Researcher: The target is a carbohydrate binding domain-containing protein from Terrimicrobium sacchariphilum: MSDGEETPTGWVCSSFRDSSPLVLTRDTEVFATGPASLRVHAESAEAQGNVSQTFVAPGGTFTVAGSIKADKSLRATVQLQEKNDAGERIASHEIAAGKEDWKTFEKTITLQDQTARCVLILNVKGQGNAWLDEIVVK

The starting nanobody, numbered sequentially along its chain, is: EVKLVESGGGLVQPGGSLRLSCAASGSIFSLFLMGWYRQTPGKQRDLVADIMMGDFTDYGDSVKGRFTISRDNTKNTVYLQMNSLKPEDTAVYYCYGYDDNGRKYWGQGTQVTVSS

Predicted starting complex, target first:
């Protein structure tokens, strides 16, 4: 495995207007289950934004599982949004909130019939780091 | 179009309490973050409190321990319980929020006056 500062594949990092940039990297030093985790870094005290991954809706009921960790100074939450064929949000599910110690999460979601895509989102506000690891859609 | 509507301001004696509400109309989904700033004439708006998805809260230093922010996502509403009010808390309180695309919204403001 490379020692990565590379942007992890399939994730989009967006910084909100008028906030500091967010930096998304592969972290080989901090992880729940090795060899690496997804790290989002907020370089200044007023960074706001998210990291997201979009996937085709599996239909019916599925489970989102993973692990989250966040510095006390960086508020971090995981949500999942359902979107229809037109790209409009039709549902939102709060999944987890980051803690200083690694915390596992597992949530079962029943999708609406019209859902075409799901967006898994890590929202952040503050300064420091947040990490995701072991992300599974099953 | 999302609109933020504040309520609950008014006149109260020092040591008293008020509860502010802010509802996000025009959206069926909770905003990523909602809260309040306050402003006195001639000064910049100061953070009072906010609450983020996941129930993370943040408070301005001058209100910690006296004010409590909370939310009710079924009504897309946040509440600010203001206890032990001081004359220095007199200000216009503006609701604000962010949606998931980073768009910022401001309410019209509600006056809170703390005086004998």
């Amino acid at each position: 495995m490379s020692d990565g500062e590379e942007t992890p594949t399939g994730w989009v990092c967006s910084s909100f207007r008028d906030s500091s940039p967010l930096v998304l990297t592969r972290d080989t030093e901090v992880f729940a289950t090795g060899p690496a985790s997804l790290r989002v870094h907020a370089e200044s005290a007023e960074a706001q934004g998210n990291v997201s991954q979009t996937f085709v809706a599996p239909g019916g009921t599925f489970t989102v599982a993973g692990s989250i960790k966040a510095d006390k100074s960086l508020r971090a939450t995981v949500q999942l949004q359902e979107k229809n064929d037109a790209g409009e949000r039709i549902a939102s599910h709060e999944i987890a909130a980051g803690k200083e110690d690694w915390k596992t999460f597992e949530k079962t979601i029943t999708l609406q019939d019209q859902t075409a895509r799901c967006v898994l989102i890590l929202n952040v506000k503050g300064q420091g780091n947040a990490w995701l690891d072991e992300i599974v859609v099953k | 179009e999302v609109k933020l509507v504040e309520s609950g301001g008014g006149l109260v004696q020092p040591g008293g309490s008020l509860r502010l509400s802010c509802a996000a109309s025009g959206s069926i989904f909770s905003l990523f973050l909602m809260g309040w700033y306050r402003q006195t004439p001639g000064k910049q708006r100061d953070l009072v409190a906010d609450i983020m998805m996941g129930d993370f809260t943040d408070y301005g230093d001058s209100v910690k321990g006296r004010f409590t922010i909370s939310r009710d996502n079924t009504k897309n509403t946040v509440y600010l319980q203001m206890n032990s009010l001081k004359p220095e808390d007199t200000a216009v309180y503006y609701c604000y929020g962010y949606d998931d695309n980073g768009r910022k919204y401001w309410g019209q403001g509600t006056q809170v006056t703390v005086s004998s």

Modeller: The structures and binding effects here may be plausible, but all are computed rather than measured.

Researcher: Would a variant with D58W in CDR2 and G102T in CDR3 bind more weakly than the starting design, or more strongly?

Modeller: Much more weakly, most likely. Originally D58 only grazes the target's R75, and G102 its F16. The variant has no reliable placement on the target. Added bulk may be the trouble, but I can't separate the replacements. The starting design remains the incumbent.

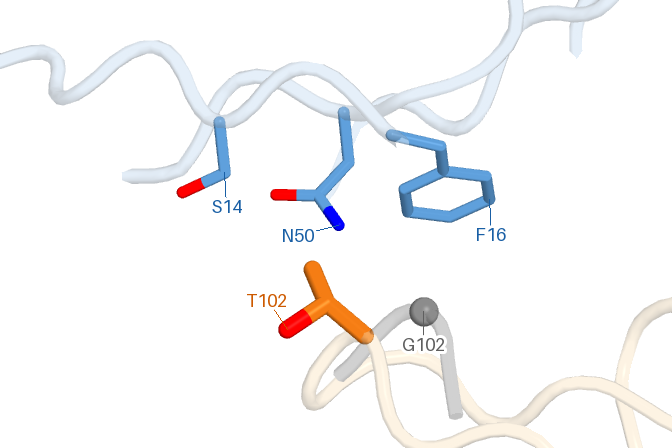
G102T near the target's S14, F16 and N50, with the old side chain gray, the new one orange and target residues blue. Throughout, dashed lines are the polar contacts of just the one model drawn; a bond that most other predictions lack is treated as absent in the text.

Researcher: Does pairing F56Y in CDR2 with Y98I in CDR3 leave binding intact?

Modeller: Yes, and it is predicted to improve it. Y56 keeps the backbone hydrogen bond and packing with the target's R75, but gives up A76, T77 and A97. Residue 98 moves from the target's Q48 to its F16. A nonpolar isoleucine plausibly suits that aromatic ring, though either replacement could be responsible. Both enter the incumbent.

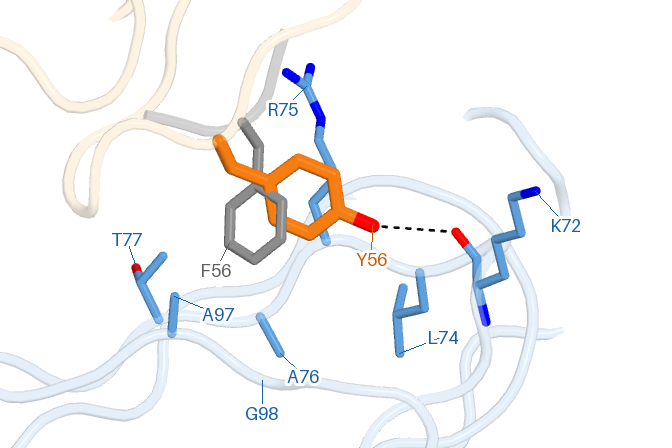
F56Y beside the target's R75, A76, T77 and A97.

Researcher: Would ordering M53V, in CDR2, give me a better binder than I have now?

Modeller: Yes, a better one by prediction. Methionine lies against the target's T77, Q79 and E94. Valine packs with E94 and N123 and makes a backbone hydrogen bond to T77, so the shorter side chain may let the loop settle closer. The binder's F32 also reaches the target's Q48, although its D55 now sits near the like-charged E94. V53 is carried forward.

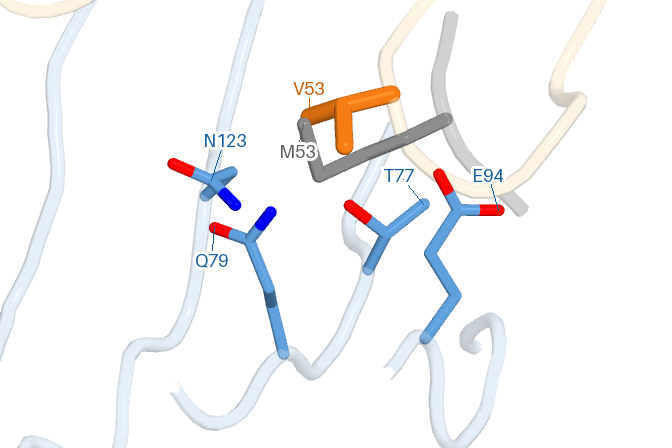
M53V among the target's T77, Q79, E94 and N123.

Researcher: Would F32R in CDR1 with I98V bind more weakly than the incumbent, or more strongly?

Modeller: Far more weakly, I expect, and no convincing pose emerges. F32 had rested against the target's F16, Q48, N123 and K125, with I98 also on F16. Swapping a ring for a positive charge near that lysine could hurt, as could shortening residue 98.

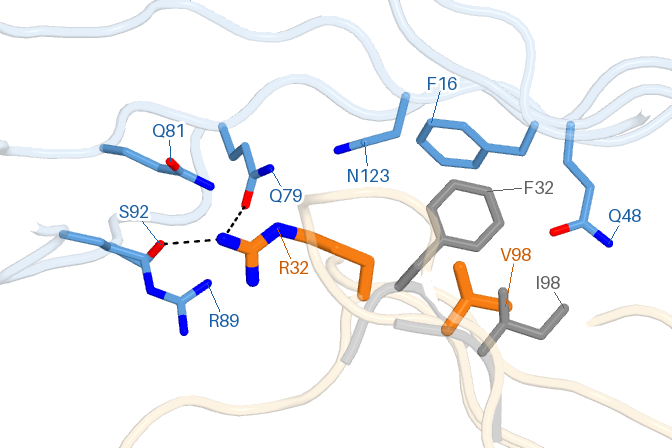
F32R and I98V, with target residues including F16, Q48 and N123.

Researcher: Does T57G, in CDR2, leave binding intact?

Modeller: Yes, essentially untouched in the prediction. Either residue merely brushes the target's R75. The binder's D55 gains a salt bridge to R75 and escapes E94, while its F32 loses K125 and its V53 loses N123. These shifts may cancel out, and the incumbent keeps T57.

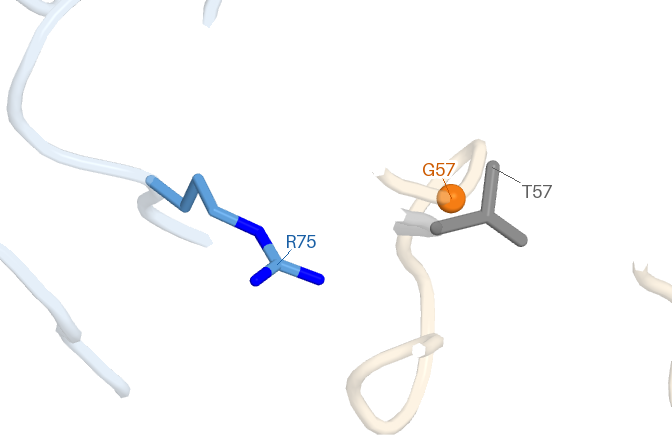
T57G next to the target's R75.

Researcher: Would ordering F32D with G102A get me a better binder?

Modeller: No, a worse one is predicted, bound in a different pose. D32 still contacts the target's F16 and adds a hydrogen bond to N50 and a salt bridge to R89, but loses Q48, N123 and K125. Residue 102 skims the target's S14 instead of F16. The new polar bonds apparently don't repay the lost ring packing, though the alanine may contribute.

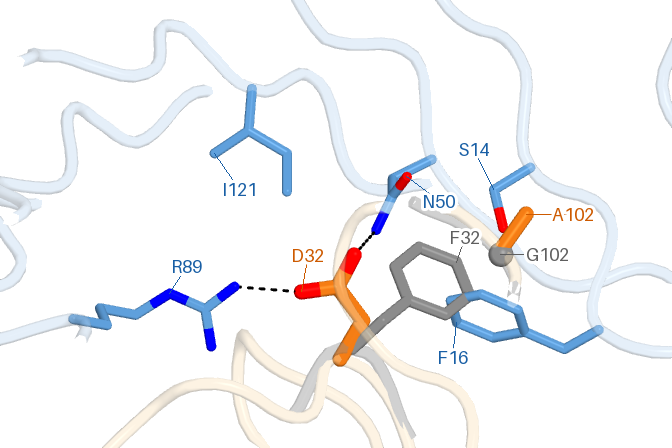
F32D and G102A near the target's S14, F16, N50 and R89, with the old binder overlaid on the new pose.

Researcher: Would F32Y with M52L in CDR2 bind more weakly or more strongly?

Modeller: Much more strongly, most likely. Y32 keeps a ring against the target's F16, Q48 and N123, trades K125 for G49, and hydrogen bonds to the backbone of G49 and V124. L52 retains methionine's packing with the target's R75 and K125 while releasing N123 and V124. The binder's D50 gains a salt bridge to K125, and its G54 loses a backbone hydrogen bond to E94.

Tyrosine's hydroxyl is an appealing explanation, since it can satisfy backbone groups that phenylalanine cannot, but the leucine may share the credit. Both join the incumbent.

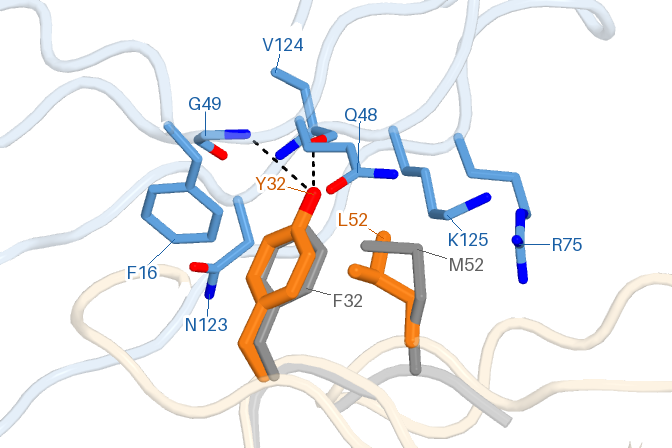
F32Y and M52L with the target's F16, Q48, G49, R75, N123, V124 and K125.

Researcher: Does D100L, in CDR3, leave binding intact?

Modeller: No, it impairs predicted binding. Aspartate hydrogen bonds to the target's Q81 and forms a salt bridge with R89. Leucine can do neither, and only loosely touches these and nearby residues. This spot appears to want a carboxylate.

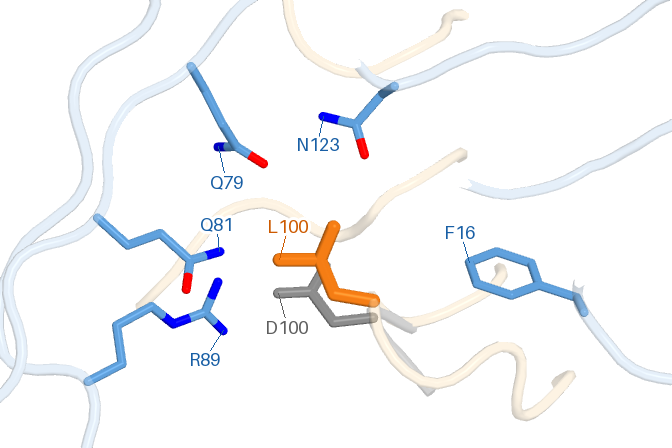
D100L facing the target's F16, Q79, Q81, R89 and N123.

Researcher: Would I get a better binder by ordering I51H in CDR2 with G102S?

Modeller: No, a far worse one, as modelled. I51 scarcely meets the target's R75, H51 has no stable contact, and residue 102 still grazes F16. The direct contacts explain little. However, the binder's Y56 loses its backbone hydrogen bond to R75 and its Y32 loses packing with G49, so the loops may be disturbed indirectly.

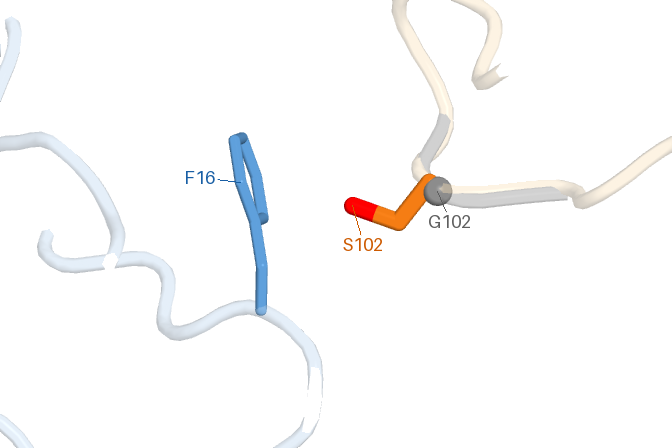
G102S by the target's F16, with the old binder overlaid on the new pose.

Researcher: Would F29L in CDR1 with D100R be weaker than the incumbent, or stronger?

Modeller: Far weaker, in all likelihood, with no dependable pose. F29 had covered the target's R89, I90 and A91, and leucine offers less surface. Arginine at 100 would replace a salt bridge to R89 with a like charge. Either could matter.

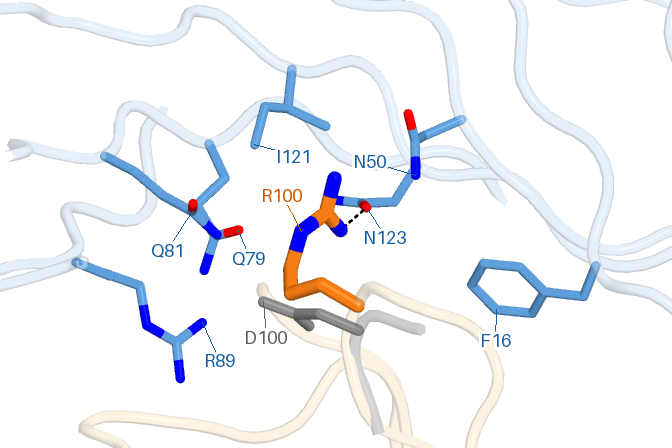
D100R with target residues including Q79, Q81 and R89.

Researcher: Does L52Y with G54N, both in CDR2, leave binding intact?

Modeller: No, it is predicted to impair it severely, and the binder's position becomes uncertain. L52 had fitted against the target's R75 and K125, while G54 lay lightly by T77, E94 and A97. Tyrosine may be too large, or the loop may need glycine's flexibility.

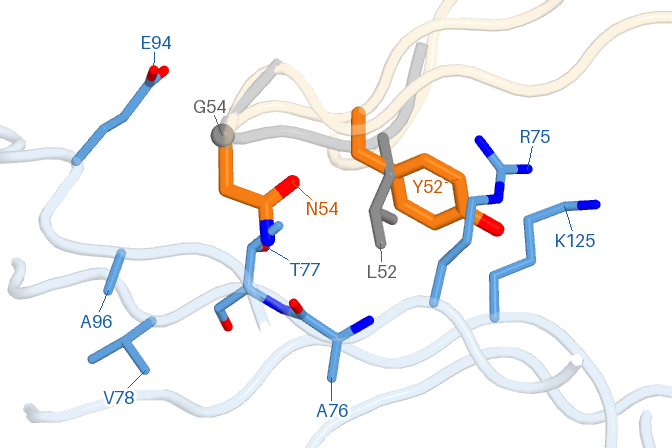
L52Y and G54N near the target's R75, T77, E94 and K125, with the variant overlaid on the earlier pose.

Researcher: Would ordering D100E give me a better binder?

Modeller: No, an equivalent one by prediction. Glutamate preserves the hydrogen bond to the target's Q81 and the salt bridge to R89, while the binder's D58 loses its packing with R75. Charge seems to matter more than length here. The incumbent keeps D100.

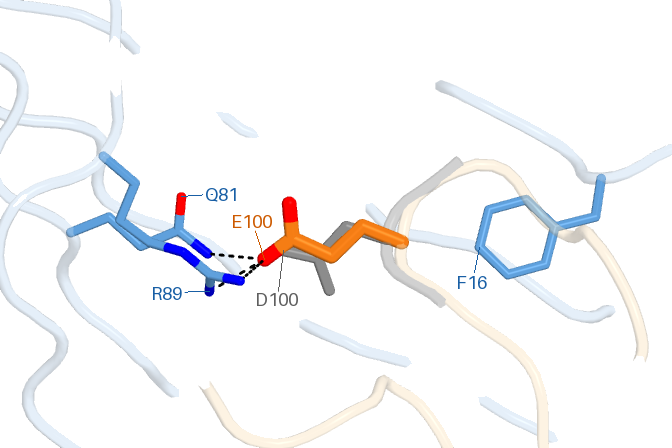
D100E beside the target's F16, Q81 and R89.

Researcher: Would Y32A with K104S in CDR3 bind more weakly or more strongly?

Modeller: Much more weakly, I expect. Alanine forfeits the tyrosine's packing and hydrogen bonds, leaving a faint touch on the target's N123. Residue 104 loses only a marginal contact with Q48. New backbone hydrogen bonds, from the binder's G54 to E94 and its D100 to N50, don't compensate. I suspect the missing ring, though it isn't tested alone.

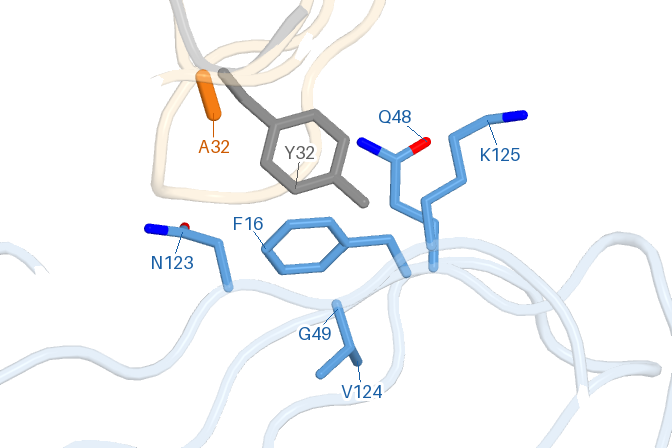
Y32A with the target's F16, Q48, G49, N123, V124 and K125.

Researcher: Does L33I in CDR1 with L52Q leave binding intact?

Modeller: No, computed binding falls sharply and the pose shifts. Both leucines had packed against the target's K125, and L52 against R75 too. Now I33 meets F16, and Q52 hydrogen bonds to Q48 and N123. Other polar bonds appear, but the binder's Y32 loses its bond to the G49 backbone and its F29 leaves A91. The leucines may hold the binder in register by lying along the hydrocarbon stems of lysine and arginine.

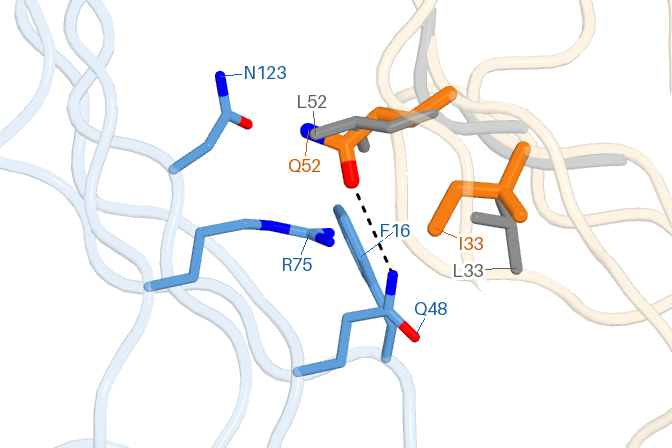
L33I and L52Q near the target's F16, Q48, R75 and N123, with the old binder overlaid on the new pose.

Researcher: Would ordering Y56F with D99Y in CDR3 get me a better binder?

Modeller: No, the prediction is a worse one. In the incumbent, Y56 has its backbone hydrogen bond to the target's R75 and packs with R75 and T77. F56 keeps all that and adds A97, while residue 99 hardly reaches F16 either way. Elsewhere the binder's Y32 trades G49 for K125, its F29 gains a backbone bond to Q81, and its D58 leaves R75. These contacts don't clearly explain the decline.

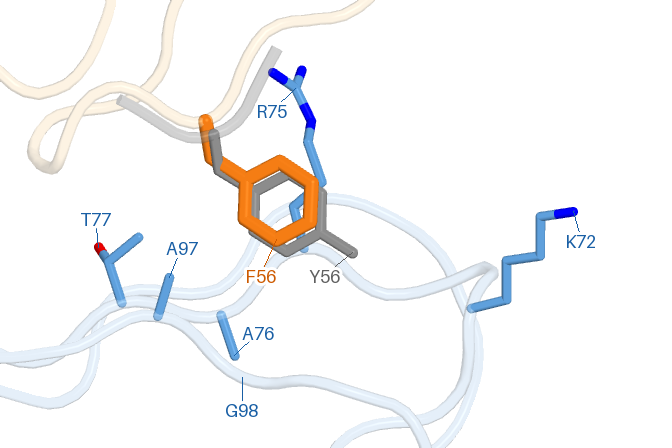
Y56F beside the target's R75, A76, T77 and A97.

Researcher: Would V53F be weaker than the incumbent, or stronger?

Modeller: Far weaker, most likely. Phenylalanine keeps the backbone hydrogen bond to the target's T77 and the packing with E94, but exchanges N123 for Q79 and S92. Since valine also outperforms methionine, I infer that this site favors a compact side chain.

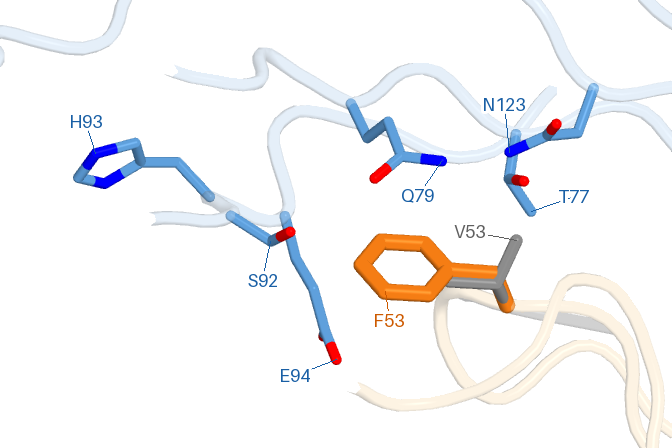
V53F among the target's T77, Q79, S92, E94 and N123.

Researcher: Does Y32F with G54D leave binding intact?

Modeller: No, a large loss is predicted, with no trustworthy pose. Phenylalanine lacks the hydroxyl for bonding to the target's G49 and V124 backbone, and aspartate would put another negative charge near its E94. Earlier designs dock with F32, which casts suspicion on G54D, though they also have M52.

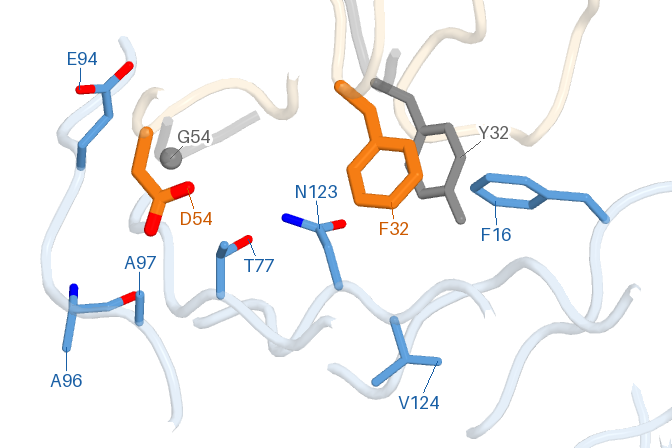
Y32F and G54D with target residues including F16, T77, E94, N123 and V124.

Researcher: Which design comes out best overall?

Modeller: The one carrying F32Y, M52L, M53V, F56Y and Y98I. It is predicted to bind far better than the start, with a confidently modelled interface: EVKLVESGGGLVQPGGSLRLSCAASGSIFSLYLMGWYRQTPGKQRDLVADILVGDYTDYGDSVKGRFTISRDNTKNTVYLQMNSLKPEDTAVYYCYGIDDNGRKYWGQGTQVTVSS

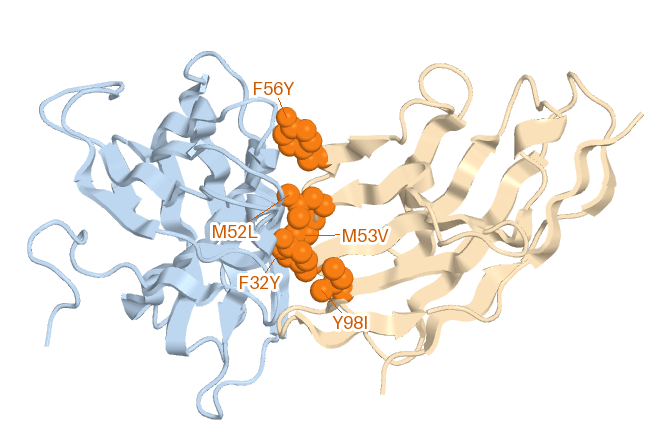
The final complex, with the target pale blue, the binder pale orange and side chains that differ from the start as orange spheres.

Researcher: What does this target want from a binder?

Modeller: The predictions favor tyrosine at binder position 32, packing by the target's F16 and N123 and bonding to its backbone. They favor compact valine at 53, and an acid of either length at 100 facing the target's Q81 and R89.

The best design also sets L33 and L52 against the target's K125, Y56 against R75, I98 against F16, and F29 over R89 to A91, although none is tested alone. The binder's D50 pairs with the target's R75 and K125, and its framework R71 and N73 engage E94.

The predictions argue against bulk at 53 and against losing the acid at 100. Less certainly, because the replacements come in pairs, they discourage removing the ring at 32, putting tyrosine or glutamine at 52, and replacing the glycines at 54 and 102.